The target is a globin-sensor domain-containing protein from Stappiaceae.

Target sequence: MMTRNTVNEVKEYIDFLEISASDVVFAKKAWDYIYPHAEGALHEFYAHKLMRSFSKSIPTFNEFILTGKQIQYWDRLFTYGFDDKYFSNVNKVSFSHKKLNIPLSHYISSYGVILNEFEKILKVECADDPRLLEMLSGLRKFVFVDVSIVCKMYDAVLID

Starting minibinder sequence: DDDDDDDEAFLSKEEAKLLLDLVKEDPDAFGLLLFYVFFANPDVTIDQVVRLLRKHGFDHYIDEAEDYYRRFFA

All structures and binding effects here are model predictions, and experiments might show otherwise.

The first variant swaps the binder's leucine 19 to phenylalanine, glycine 31 to tryptophan and tyrosine 36 to isoleucine, producing weaker predicted binding. Phe19 and Trp31 add packing on the target, but Ile36 lacks the tyrosine's hydrogen bond to the backbone of target Ala21. That loss may outweigh the added bulk. The starting design remains the baseline.

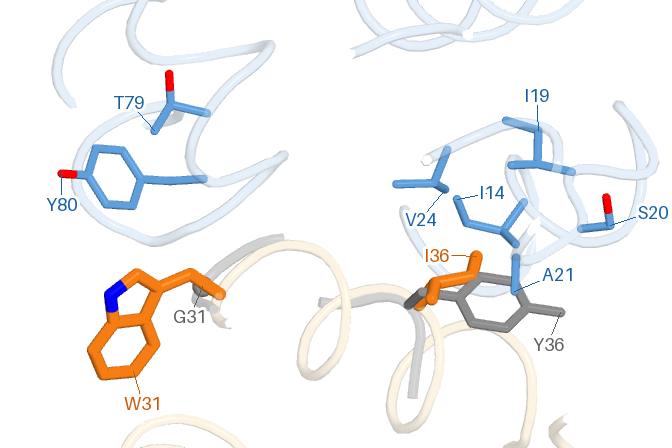
Tyrosine 36 to isoleucine and glycine 31 to tryptophan near target Ala21 and Tyr80, with old side chains gray, new ones orange and target residues blue. Each close-up shows one of several predicted models, with close polar atoms joined by dashes; the text goes by what most predictions agree on, which may be fewer bonds.

Against the baseline, leucine 18 to asparagine, phenylalanine 38 to glutamine and phenylalanine 39 to tryptophan give a far worse binding prediction. Asn18 gives up packing on target Ser22, and Gln38 makes no lasting contact. Trp39 keeps target Met2, Val7 and Val10 but loses Lys11 and Ile14, suggesting that the larger ring fits this mostly nonpolar patch poorly.

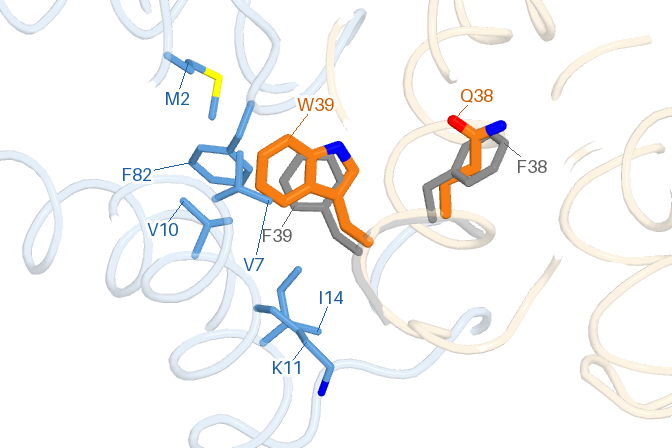
Phenylalanine 39 to tryptophan and phenylalanine 38 to glutamine, with target Val7, Val10, Lys11 and Ile14.

With leucine 32 to phenylalanine, phenylalanine 35 to tyrosine and phenylalanine 38 to tyrosine, predicted affinity falls sharply. Phe32 reaches further along the target's Phe78 to Gly81 stretch, but Tyr35 loses target Ile14, and the binder's Phe39 loses both Lys11 and Ile14. The larger side chains may shift the binder's third helix, which carries all three swaps.

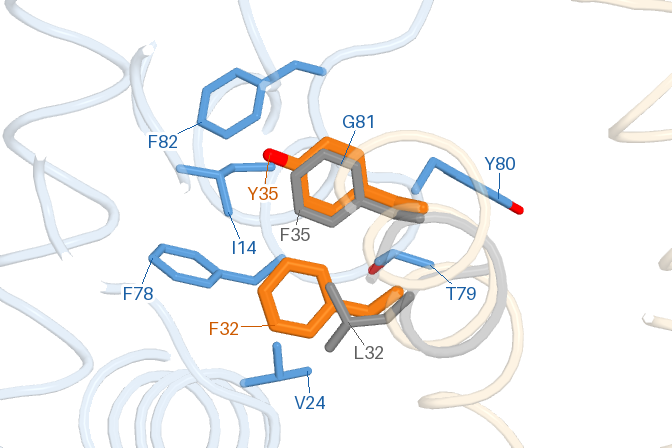
Leucine 32 to phenylalanine and phenylalanine 35 to tyrosine, with target Ile14, Val24 and Phe78 to Phe82.

What leucine 22 to alanine, aspartate 26 to glutamine and phenylalanine 39 to glutamate produce is much weaker predicted binding. Ala22 no longer reaches target Lys28, and Gln26 trades a salt bridge with that lysine for a hydrogen bond to target Asp32. Glu39 keeps only Val10 of the ring's partners, and a charge is probably costly on so greasy a surface.

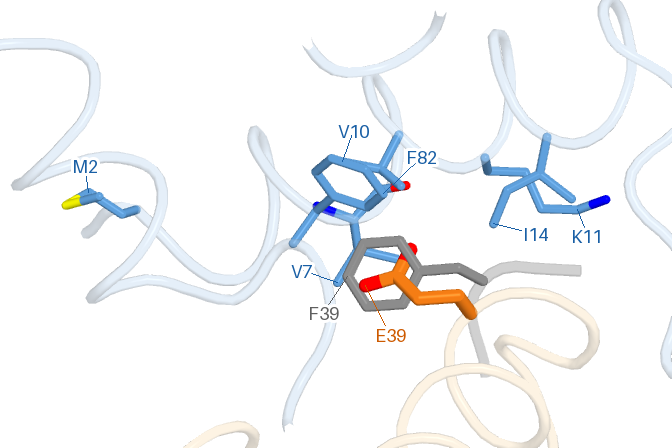
Phenylalanine 39 to glutamate, with target Met2, Val7, Val10 and Ile14.

Leucine 19 to phenylalanine, glutamate 25 to alanine and phenylalanine 73 to threonine make a worse predicted binder than the baseline. Phe19 spreads from target Ala21 onto Val24 and Val25. However, Ala25 loses the salt bridge to target Lys29, and Thr73 loses the ring's packing on target Val7 and Lys11.

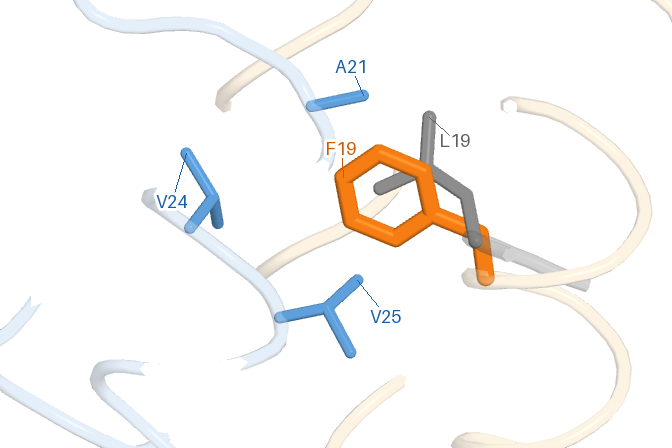
Leucine 19 to phenylalanine, with target Ala21, Val24 and Val25.

Through leucine 18 to glutamine, tyrosine 36 to tryptophan and phenylalanine 39 to glutamine, modelled affinity drops steeply. Gln18 leaves the interface, and Trp36 bonds to the backbone of target Ile19 instead of Ala21. Gln39 bonds to the backbone of target Lys11 but packs only on Val10, likely a poor exchange for a buried ring.

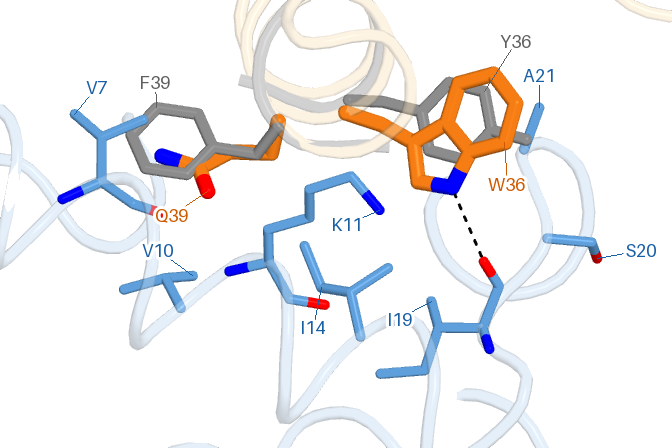
Tyrosine 36 to tryptophan and phenylalanine 39 to glutamine, with target Val10, Lys11, Ile19 and Ala21.

Swapping leucine 19 to tyrosine and alanine 40 to arginine produces far weaker predicted binding. Tyr19 packs only on target Ala21, as leucine did, while Arg40 gains a salt bridge to target Asp15. Elsewhere, the binder's Leu22 loses target Lys28 and its Phe39 loses Lys11 and Ile14, hinting at a disturbed fit.

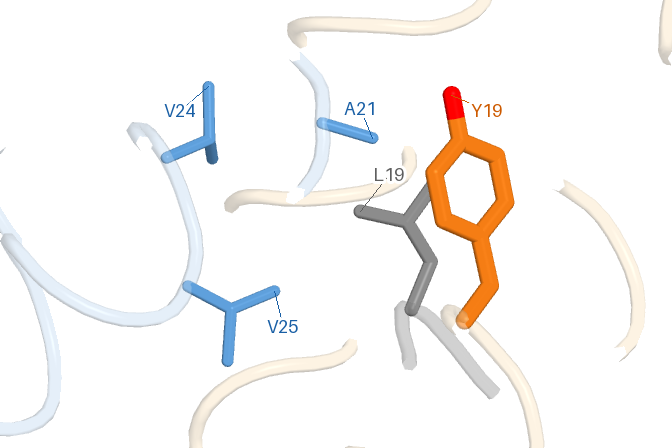
Leucine 19 to tyrosine, with target Ala21, Val24 and Val25.

Relative to the baseline, leucine 32 to valine with alanine 40 to valine is predicted to bind less well. Val32 gains a backbone hydrogen bond with target Thr79 but no longer reaches Lys28 or Phe142, and Val40 only grazes the target. Valine may be too short at 32, and it also favors helices less than either original residue.

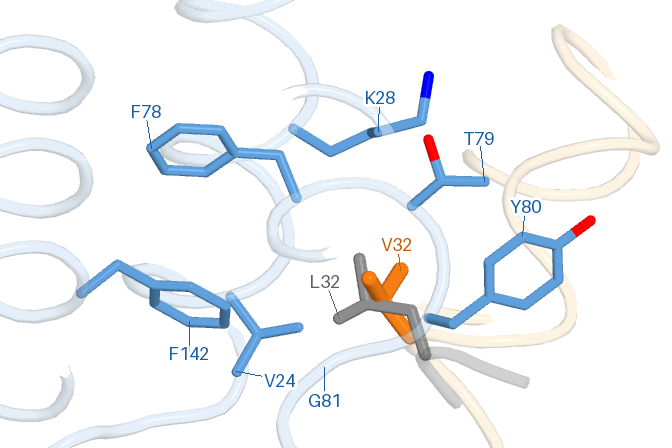
Leucine 32 to valine, with target Val24, Lys28, Thr79 and Phe142.

With glutamate 25 to arginine and phenylalanine 72 to alanine, predicted affinity holds about steady. Arg25 loses the salt bridge to target Lys29, and Ala72 gives up packing on target Met2, Asp83 and Asp84. Neither interaction appears essential here, and the baseline is unchanged.

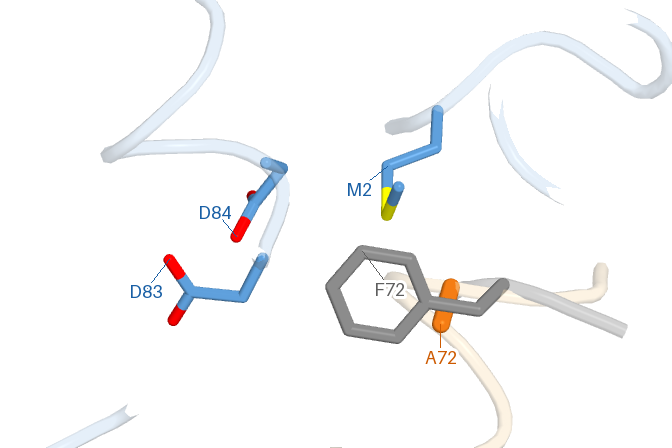
Phenylalanine 72 to alanine, with target Met2, Asp83 and Asp84.

What aspartate 28 to arginine and phenylalanine 35 to serine produce is tighter predicted binding. Arg28 packs on target Thr79 and Tyr80, which aspartate only brushed, despite the nearby positive charge of target Lys28. Ser35 gives up target Val10 and Ile14 but hydrogen bonds to the backbone of Phe82, and the binder's Leu32 gains a backbone bond with target Tyr80. The small serine may let the helix settle against this loop, although neither swap is tested alone. This variant becomes the baseline.

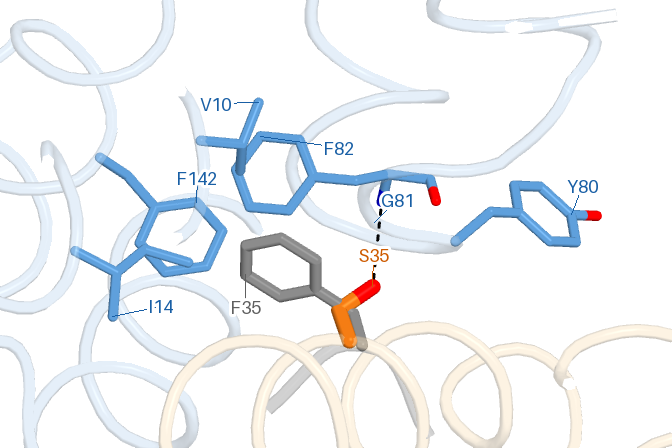
Phenylalanine 35 to serine, with target Val10, Ile14 and Tyr80 to Phe82.

Alanine 40 to arginine, arginine 71 to methionine and phenylalanine 72 to leucine give a prediction about equivalent to the new baseline. Arg40 packs on target Ile14. Met71 exchanges a salt bridge with target Asp84 for packing on Asp83, Asp84 and Phe87, largely the surface that Leu72 vacates, so gains and losses may cancel.

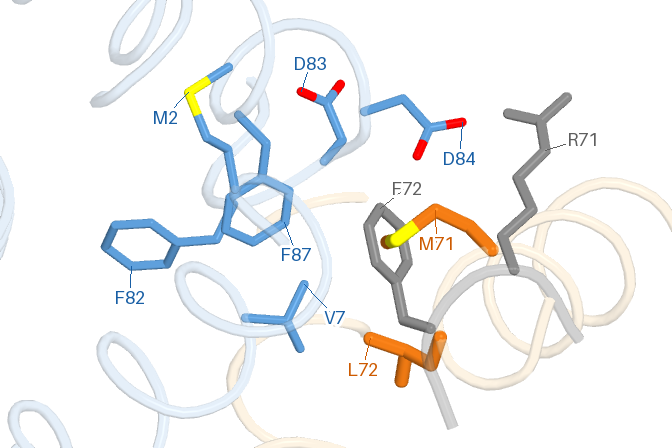
Phenylalanine 72 to leucine and arginine 71 to methionine, with target Asp83, Asp84 and Phe87.

Through leucine 33 to phenylalanine, alanine 40 to lysine and phenylalanine 72 to methionine, predicted affinity rises. Position 33 has no persistent target contact before or after. Lys40 forms a salt bridge with target Asp15 and a hydrogen bond with Lys11. Flexible Met72 keeps most of the ring's packing and adds a backbone bond with target Met2. The binder's Phe39 gains target Phe87 while losing Lys11 and Ile14, so those two contacts are not indispensable. The new polar bonds plausibly help, and all three swaps enter the baseline.

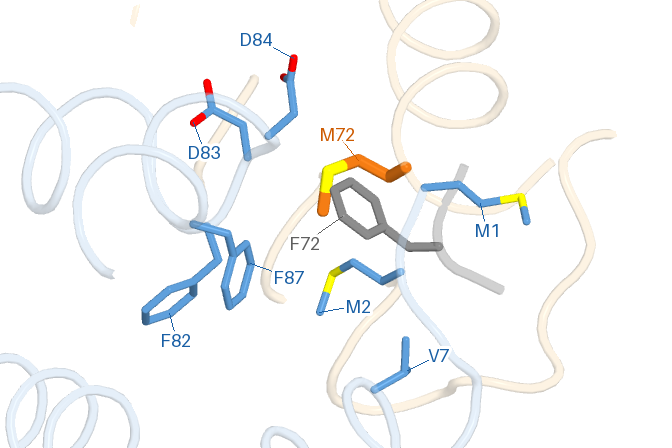
Phenylalanine 72 to methionine, with target Met2, Asp83, Asp84 and Phe87.

Aspartate 1 to serine and glutamate 15 to aspartate leave predicted binding essentially unaltered. The binder's first residue stays clear of the target, and its shorter acid at 15 still packs on target Ala21.

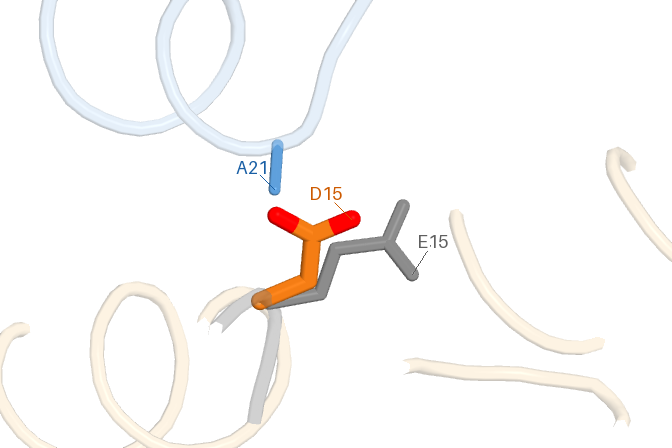
Glutamate 15 to aspartate, with target Ala21.

Compared with the baseline, arginine 51 to lysine and arginine 71 to lysine are predicted to bind about equally well. Position 51 lies outside the interface. Lys71 loses the salt bridge to target Asp84 but keeps its packing there and its backbone bond with target Met1, so the bridge seems dispensable.

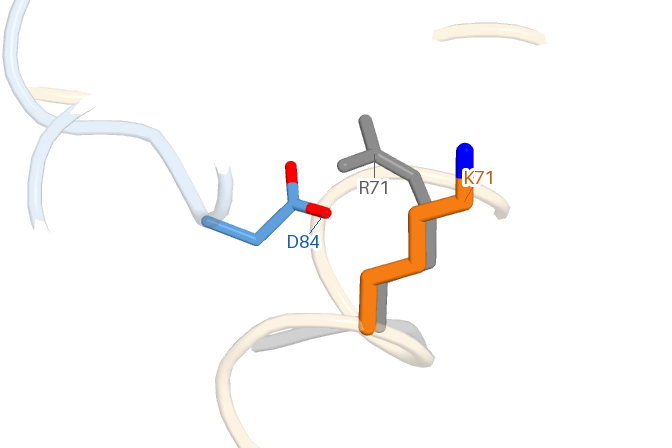
Arginine 71 to lysine, with target Asp84.

With glutamate 15 to aspartate, aspartate 47 to glutamate and arginine 71 to lysine, modelled affinity stays level. Position 15 keeps target Ala21, and position 47 makes no stable contact. Lys71 now also lacks the bond to target Met1, again at little apparent cost.

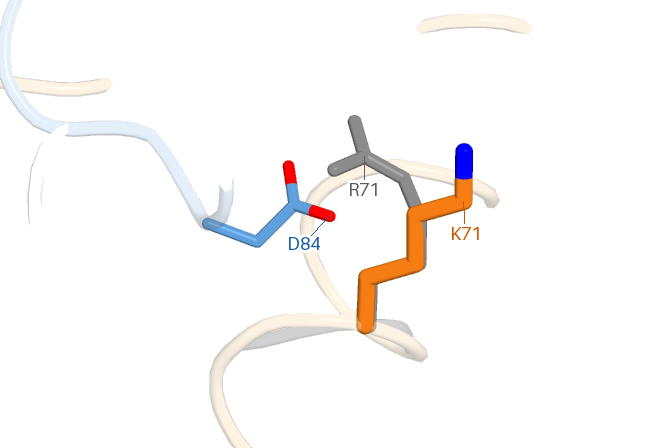
Arginine 71 to lysine, shown with target Asp84.

Leucine 19 to valine, tyrosine 68 to proline and alanine 74 to leucine produce much weaker predicted binding. Val19 loses target Val24, and Leu74 makes no regular contact. Pro68 removes a hydrogen bond to the backbone of target Phe82 and packing on Asp83, and proline may also distort the binder's fifth helix. The binder's Arg28 comes away from target Thr79 and Tyr80, suggesting a wider shift.

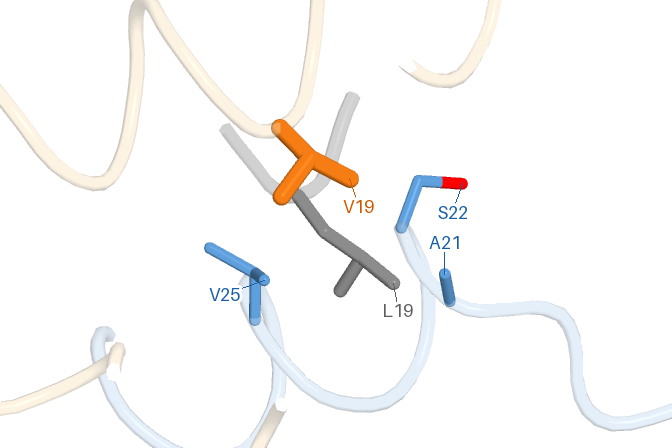
Leucine 19 to valine, with the old binder laid onto the new pose beside target Ala21, Ser22 and Val25.

Against the baseline, leucine 19 to phenylalanine, leucine 22 to tyrosine and alanine 29 to valine give a worse binding prediction. Phe19 adds target Val25, Tyr22 adds Lys29, and Val29 packs on Lys28. The binder's Leu18 and Leu32 lose target Ala21 and Thr79, respectively, but the contacts do not clearly explain the decline.

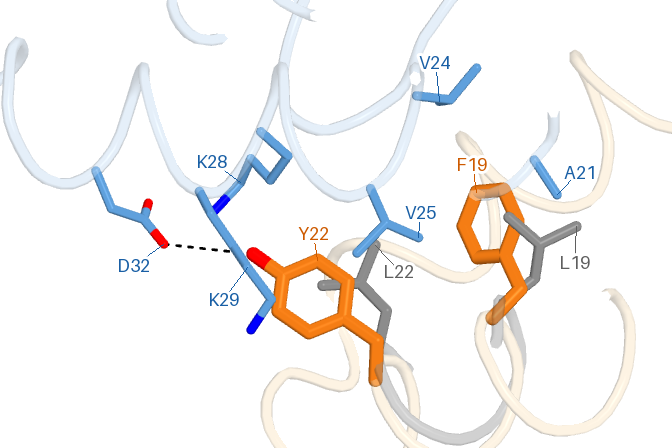
Leucine 22 to tyrosine and leucine 19 to phenylalanine, with target Val24, Val25, Lys28 and Lys29.

The best design carries aspartate 28 to arginine, leucine 33 to phenylalanine, phenylalanine 35 to serine, alanine 40 to lysine and phenylalanine 72 to methionine. It is predicted to bind far better than the start, with a confidently modelled interface.

Final sequence: DDDDDDDEAFLSKEEAKLLLDLVKEDPRAFGLFLSYVFFKNPDVTIDQVVRLLRKHGFDHYIDEAEDYYRRMFA

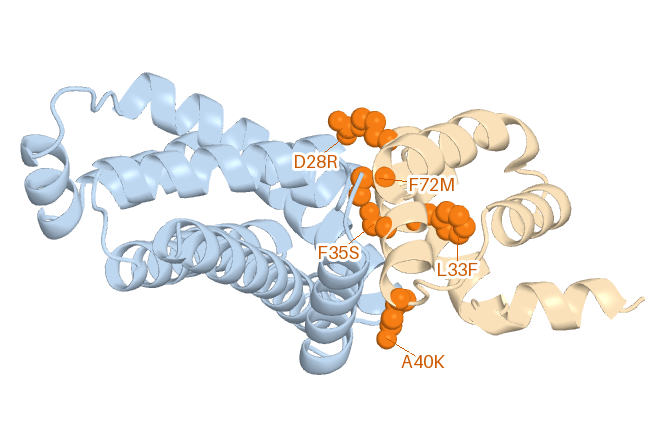
The final complex, with the target pale blue, the binder pale orange and side chains that differ from the start as orange spheres.

Although every variant combines swaps, the predictions favor an interface centered on the binder's third helix. It has leucine at 32 against target Val24 and Phe142, tyrosine at 36 bonding to the backbone of Ala21, and phenylalanine at 39 on Val7, Val10 and Phe87. Around these, they favor long Arg28 against target Thr79 and Tyr80, small polar Ser35 and aromatic Tyr68 bonding to the backbone of target Phe82, Lys40 paired with target Asp15, and flexible Met72 beside target Met2. Binder leucines 18, 19 and 22 cover the target's Ala21 to Lys28 face, while positions 15, 71 and 72 appear tolerant. The predictions disfavor variants with polar residues or tryptophan at 39, aromatics or valine at 19 or 32, or proline at 68, and extra bulk does not reliably help even when it adds contacts.